# A nanobody against a Sphingomonas adhesin-like protein

The starting design is a 120-residue nanobody that lays its CDR3 loop across the strands of its target, a surface-adhesin protein E-like domain-containing protein from an unclassified Sphingomonas. All structures and binding effects here are predictions from computer-built interfaces, with nothing measured.

Target: MKVMIGAAALFAAPVAMAQASDWRSIGEFGEGDKRSSVFLDVAAVKKPSATMREVTVASHFAVERQFSSGQRYSMIRITYRIDCSANTFQTVYSTAYLGEDSLFSSDTVTPMVAINPATIAGKTAPMACSGNYNAVPRITAATPNLEGRRIYGQ

Starting nanobody: EVQLVESGGGLVQAGGSLRLSCAASGFTFSDYILTWYRQAPGKEREWVAAISTGGDTYYADSVKGRFTISRDNSKNTVYLQMNSLKPEDTAVYYCNVYNDYPFGPLYNYWGQGTQVTVSS

The two are predicted to dock like this:
């Protein structure tokens, strides 16, 4: 926990974390042991400008994964920045999880690249850009972790 | 070392066919989305066709019905069969490898490209 005199008020009122969520299932990606169920919190989508969106997806794996270090993880969250006018995206943040416990994060920002419809970003961008999420159902469990565990019998 | 090597480009008359190949090494091929892009002189690079890890295929409107993407995981190779070629298909064609999960060493990697020239 980081404690600063000016930052103490920031820890006392992280009201944004108390905001209602609206997690949607955007489908299953990958094959075999690399399968994941992917979710989007449509209530947390940000609009930095008229043409820009920031979205975070949660990918819950069918089989727990392992980094080369030996550390296990069950889910990752990836934050995309999407340019709706250019139809490009980049990754700006990602976090690995084991259950509900965050493990570590990367803030490496990738170059903007053309959106490829075969990818998670390709499924996400049309909805984030239009603001229309009618094609994707709300999850039934309370969190992506719980929903993914339900889907894969974990 | 990661390598993507495109081949199969060349000069062909309009209405003809070419088959491009992209041979991959240095990574677990089946884990990645494979995409063909192209770039014509004076234009931005555009995606042409993509094939997911599960084999689902996607095509740009300009090539639907004429181009077919496929992958052979046993040979670590992705193919682009191009039929009914038109002069506007003239471009350098690039193989691209992409992983949706950024914690690996290979997130978004490009080959050197192969030239396709379609004469009228």

Numbering runs sequentially along each chain, with no antibody scheme. In CDR3, Tyr101, Pro102 and Phe103 rest on a largely hydrophobic sheet, while Tyr107 hydrogen bonds to the target's Thr91. The nanobody's Ile33, Thr35, Trp47, Tyr58, Tyr98 and Asp100 gather around the target stretch from Asn116 to Ile120, and Asp31 forms a salt bridge with the target's Lys34.

## CDR3 and its neighbor CDR1

Carrying Asn108 to Arg, the nanobody is predicted to bind far more weakly than the starting design. Asn108, late in CDR3, only grazes the target's Val113, and with Arg there is no reliable pose to inspect. A long, charged side chain may be a poor partner for that nonpolar spot.

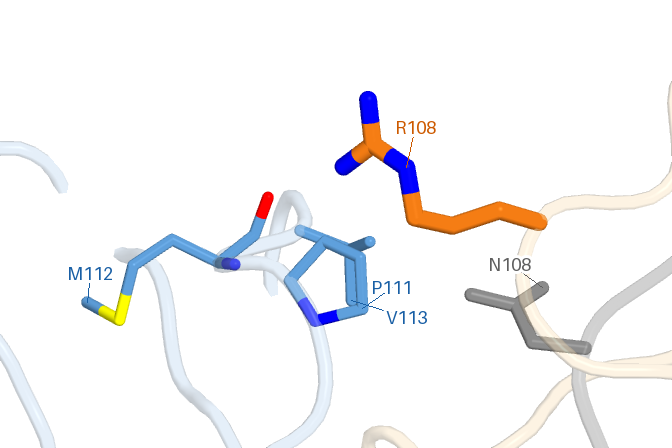
Asn108 to Arg, overlaid on the earlier pose near target Pro111, Met112 and Val113, with the old side chain gray, the new one orange and the target blue. Here and below, any dashes link polar atoms that lie close in one sampled model; the discussion ignores those that don't recur across predictions.

When it comes to Asp100 to Val, predicted binding gets worse. This CDR3 aspartate sits against the target's Thr119 and Ile120 and hydrogen bonds to the Ile120 backbone. The variant's placement is uncertain, but a valine side chain cannot make that bond, which may explain the loss.

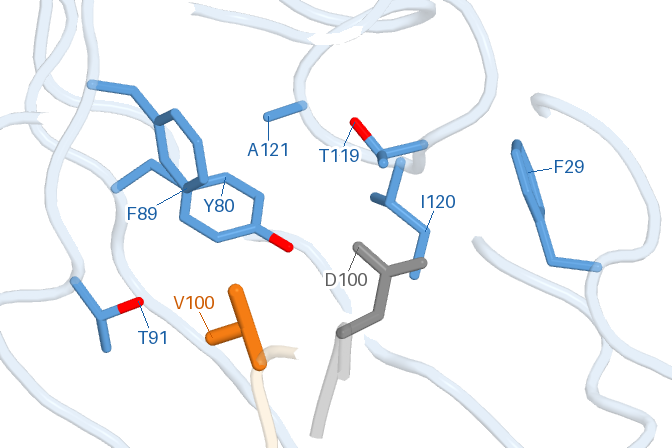
Asp100 to Val, with target residues including Thr119, Ile120 and Ala121.

With Thr35 changed to His, the nanobody is expected to bind less readily. Thr35, in CDR1, hydrogen bonds to the target's Asn116. Histidine can form hydrogen bonds too, but its ring may be too large here, and the variant finds no dependable binding position.

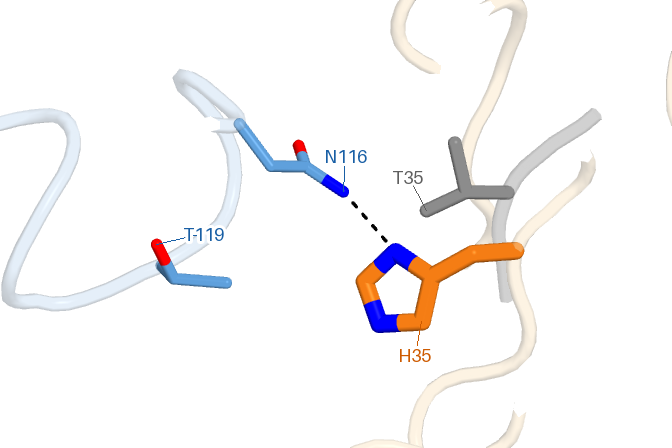
Thr35 to His, with target Asn116 and Thr119.

## CDR3 along the sheet

Against the starting design, the Phe103 to Gly variant loses heavily on predicted affinity. The phenyl ring nestles among the target's Phe67, Ile76, Ser94, Thr95, Ala96 and Phe104. Glycine offers nothing to fill that space and loosens the loop, which may be why no clear pose emerges.

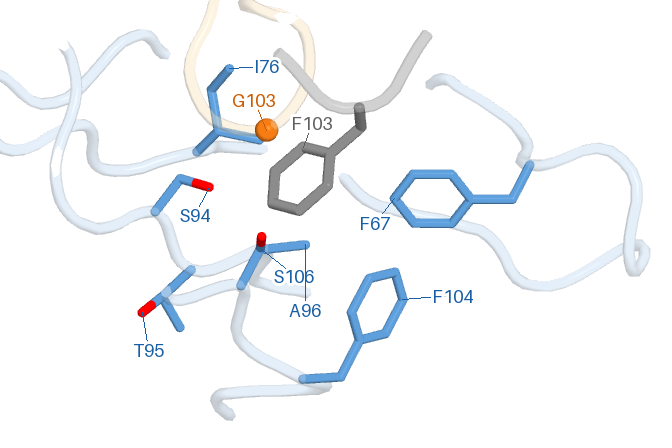
Phe103 to Gly, overlaid on the earlier pose, with target residues including Phe67, Ile76 and Phe104.

Per the model, Asp100 to Trp probably impairs recognition of the target. Again the complex is too uncertain to read. Since both a small and a large hydrophobic replacement fall short, the aspartate's bond to the target's Ile120 backbone seems to matter more than extra nonpolar surface.

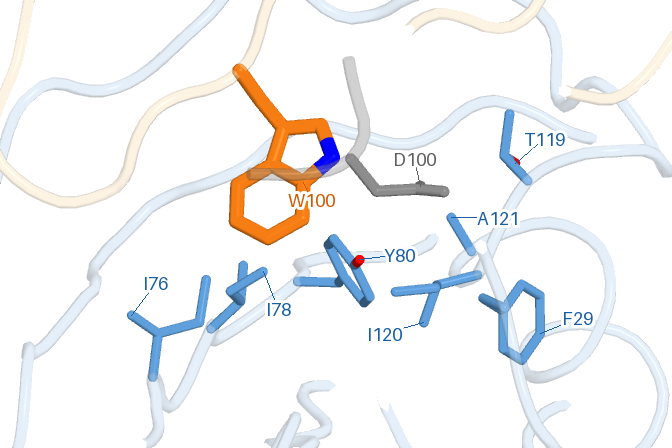
Asp100 to Trp, overlaid on the earlier pose, with target residues including Tyr80, Thr119 and Ile120.

Carrying Phe103 to Asn, the nanobody forms a much weaker predicted interaction, with no well-defined pose. A small polar amide is presumably a poor substitute for a ring that covers the target's Phe67, Ile76 and Phe104.

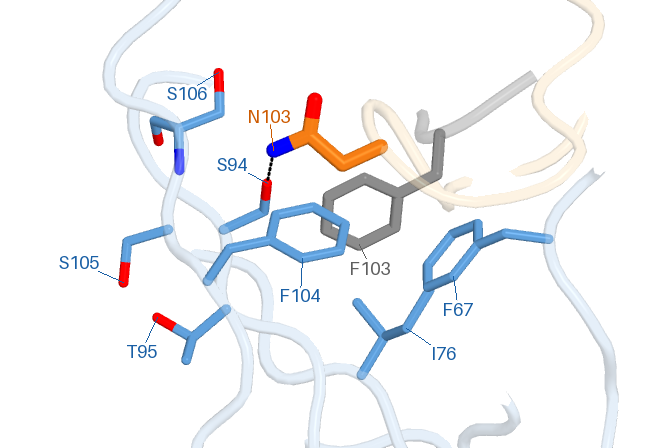
Phe103 to Asn, with target residues including Phe67, Ile76 and Phe104.

As for Asn108 to Leu, predicted binding gets better. Where asparagine brushes the target's Val113, leucine settles against it, and the pairing of two nonpolar side chains is a plausible source of the gain. This design becomes the current lead.

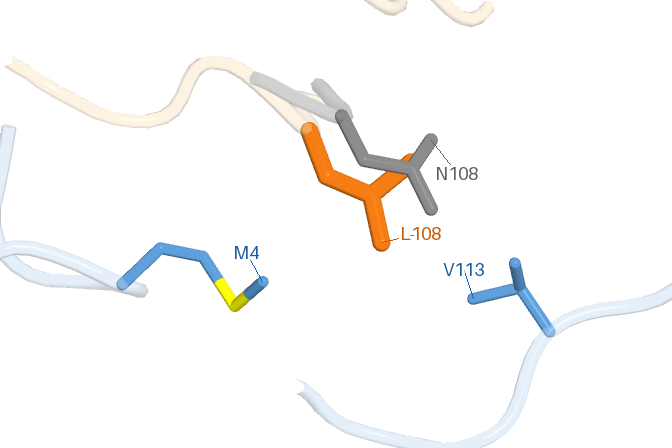
Asn108 to Leu, with target Met4 and Val113.

With Tyr101 changed to Asn, the nanobody is expected to bind far more readily than the current lead. Tyrosine hydrogen bonds to the target's Ser36 and lies against Ser59, Phe61, Ile76 and Ile120. Asparagine keeps only Ile76 of these and makes a new hydrogen bond to the target's Tyr73.

Elsewhere, the nanobody's Trp47 gains a hydrogen bond to the target's Ile115 backbone, while Leu108 eases away from Val113. The smaller residue may let the whole nanobody seat itself better. Asn101 joins Leu108 in the current lead.

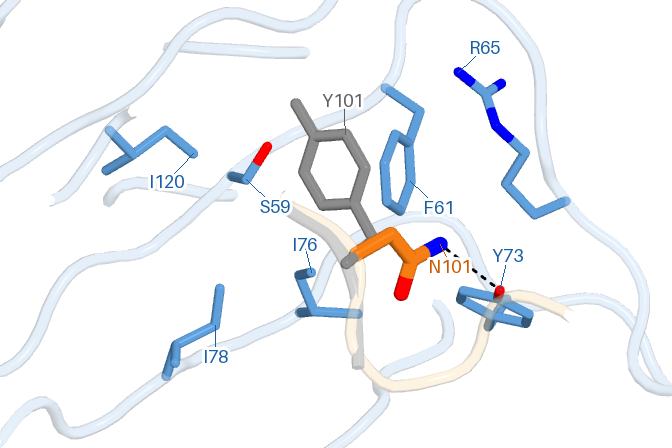
Tyr101 to Asn, with target residues including Phe61, Tyr73 and Ile76.

Against the current lead, the Phe103 to Tyr variant loses by a wide margin on predicted affinity. It adds just a hydroxyl, yet no longer has a trustworthy pose. The site formed by the target's Phe67, Ile76 and Ala96 may have neither room nor a partner for that group. Together with Gly and Asn, this suggests a need for both the size and the nonpolar character of phenylalanine.

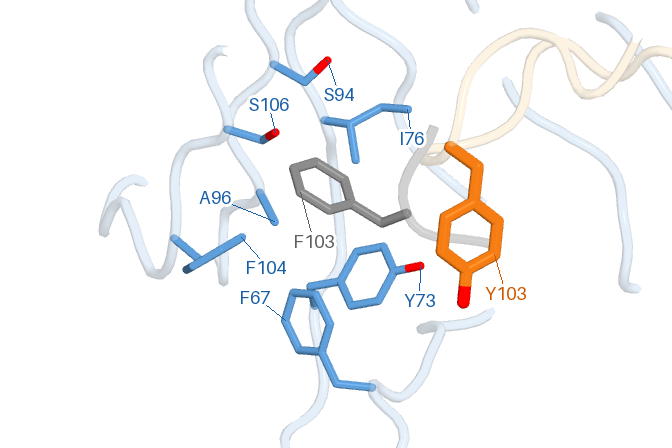
Phe103 to Tyr, overlaid on the earlier pose, with target residues including Phe67, Ile76 and Ala96.

In the model, Leu108 to Arg probably weakens recognition. Leucine by now only skims the target's Val113. Arginine reaches toward Phe89, Thr110, Pro111 and Val113 without settling on any, and the nanobody's Tyr98 loses its packing against the target's Phe89. As before, arginine seems ill suited to this uncharged patch, and Leu108 stays.

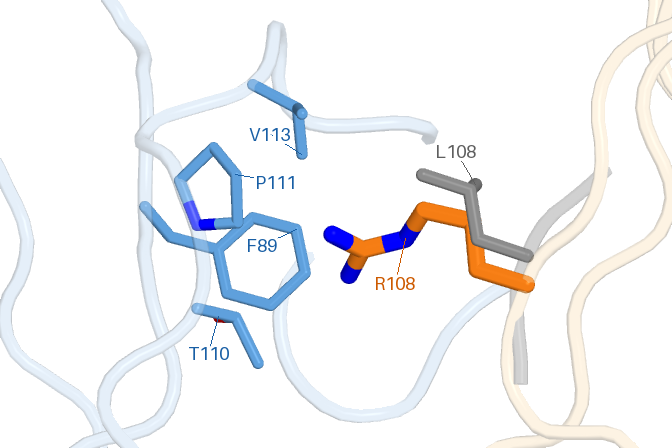
Leu108 to Arg, with target Phe89, Thr110, Pro111 and Val113.

## CDR2 and the target loop around Ala118

Carrying Ser52 to Leu, the nanobody is predicted to bind much more weakly than the current lead. Serine hardly meets the target's Ala118, whereas leucine presses on it, and the nanobody's Pro102 picks up contact with the target's Ile76. However, Ile33 loses Ala118, Tyr107 loses Thr110, and Tyr58 loses a hydrogen bond that the current lead makes to the target's Lys123. The added bulk appears to displace existing contacts.

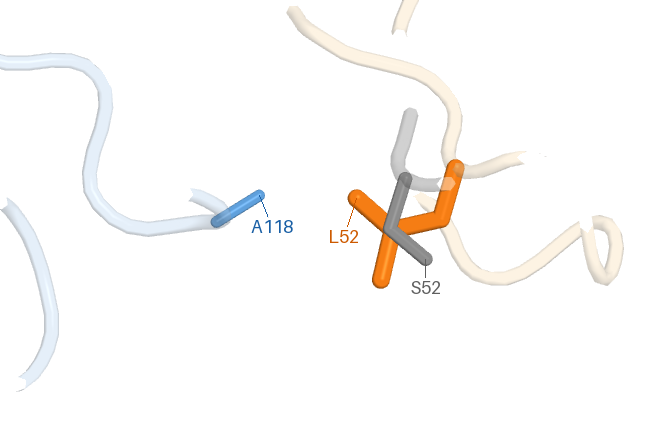
Ser52 to Leu, with target Ala118.

When it comes to Ala50 to Gln, predicted binding gets far worse. Alanine sits at the fringe of the target's Asn116 and Ala118, while glutamine packs against Asn116 and hydrogen bonds to the Ala118 backbone. In exchange, the nanobody gives up Ile33's contact with Ala118 and the hydrogen bonds from Thr35 to Asn116 and Tyr58 to Lys123. Crowding again seems likely, so Ala50 and Ser52 both remain.

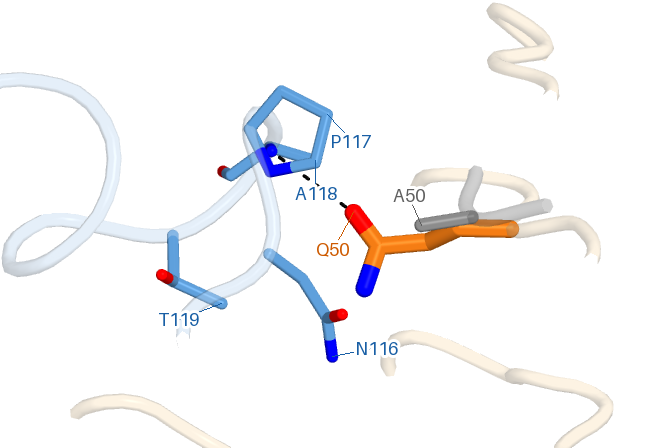
Ala50 to Gln, with target Asn116, Pro117, Ala118 and Thr119.

## The CDR3 tip and the CDR1 edge

With its Gly104 changed to Ser, the nanobody is expected to bind more readily. Neither residue makes lasting contact with the target, and Tyr58's bond to the target's Lys123 disappears, so the contacts do not explain the gain. Serine might steady the loop beside Phe103, but that is a guess. Ser104 is carried into the current lead.

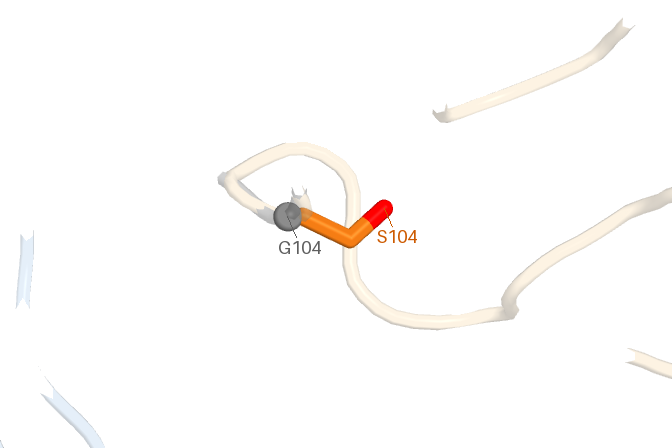
Gly104 to Ser, with no target residue near enough to be drawn.

Against the current lead, the Asp31 to Thr variant loses on predicted affinity. Threonine still touches the target's Lys34 but, being neutral, cannot keep the salt bridge. Trp47's bond to the target's Ile115 backbone also goes. The charge pair probably helps hold this edge in place.

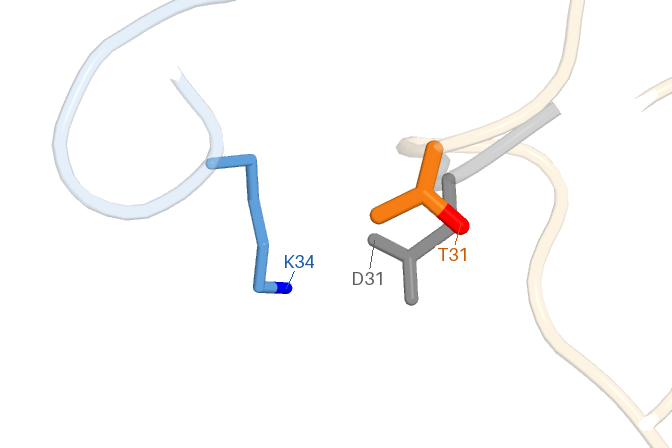
Asp31 to Thr, with target Lys34.

Per the model, Pro102 to Gln probably impairs recognition severely. Proline rests on the target's Ile78 and Ser94, while glutamine makes only glancing contact with Ile76 and Ile78. The nanobody's Asp100 gains packing against the target's Tyr80 and Phe89, plus a backbone hydrogen bond to Tyr80. But Thr35 and Trp47 lose their bonds to Asn116 and Ile115, and Tyr98 leaves Thr119, suggesting a shift that weakens the hold on the target loop.

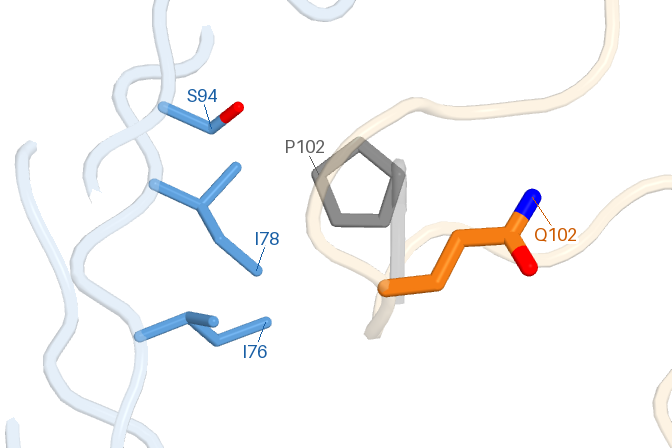
Pro102 to Gln, with target Ile76, Ile78 and Ser94.

Carrying Pro102 to Arg, the nanobody roughly matches the current lead in predicted binding. Arginine keeps contact with the target's Ser94 and trades Ile78 for Thr110, while the nanobody's Ser30 gains a hydrogen bond to the target's Lys34. Proline's ring is therefore not indispensable, and what matters may be staying packed on the sheet without disturbing other contacts. With no clear gain, Pro102 stays.

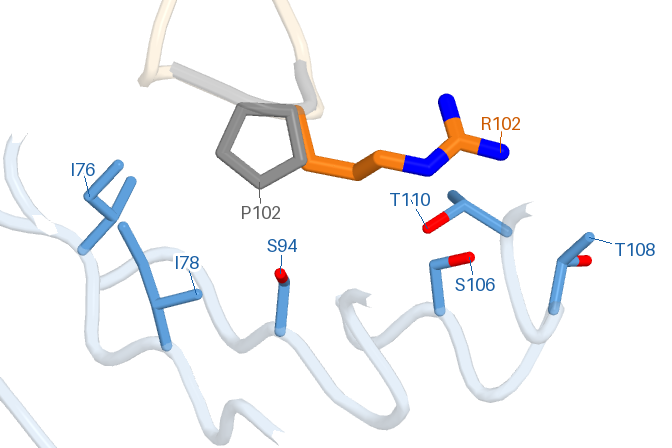
Pro102 to Arg, with target residues including Ile78, Ser94 and Thr110.

## The whole interface

The best design combines Tyr101 to Asn, Gly104 to Ser and Asn108 to Leu. It has a confidently modeled interface and is predicted to bind far better than the start.

Final nanobody: EVQLVESGGGLVQAGGSLRLSCAASGFTFSDYILTWYRQAPGKEREWVAAISTGGDTYYADSVKGRFTISRDNSKNTVYLQMNSLKPEDTAVYYCNVYNDNPFSPLYLYWGQGTQVTVSS

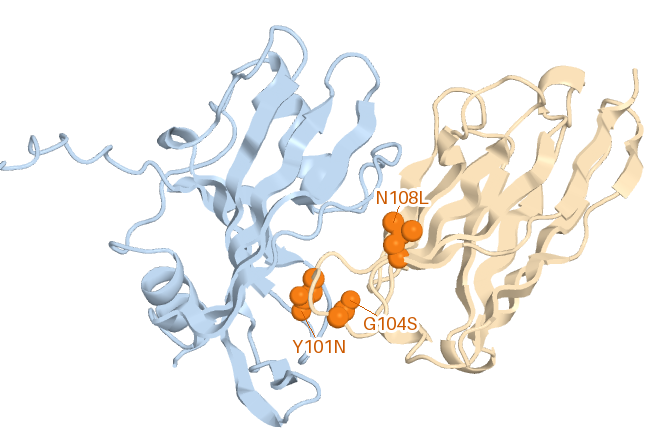
The final complex, with the target pale blue, the nanobody pale orange and the side chains that differ from the start as orange spheres.

## What this target wants

On the target's sheet, the predictions favor phenylalanine at nanobody position 103, filling the site around Phe67, Ile76 and Phe104. Beside it, they prefer a compact, polar Asn101 bonded to the target's Tyr73 over the broader contacts of tyrosine. Position 102 accepts Pro or Arg, and serine beats glycine at 104 for reasons the contacts leave open. At 108, nonpolar leucine does best.

Away from that site, the predictions favor keeping the nanobody's polar anchors: Asp100 to the target's Ile120 backbone, Thr35 to Asn116 and Asp31 to Lys34. Ile33, Tyr37, Trp47, Tyr58, Tyr98 and Tyr107 also contact the target in the final design, though none is tested by mutation.

The changes to avoid, as modeled, are shrinking Phe103 or adding a hydroxyl to it, hydrophobic replacements for Asp100, His at 35, Gln at 102, Arg at 108 and loss of the charge at 31. Positions 50 and 52 appear best kept small, since the larger side chains tried there gain a contact with the target loop at their neighbors' expense.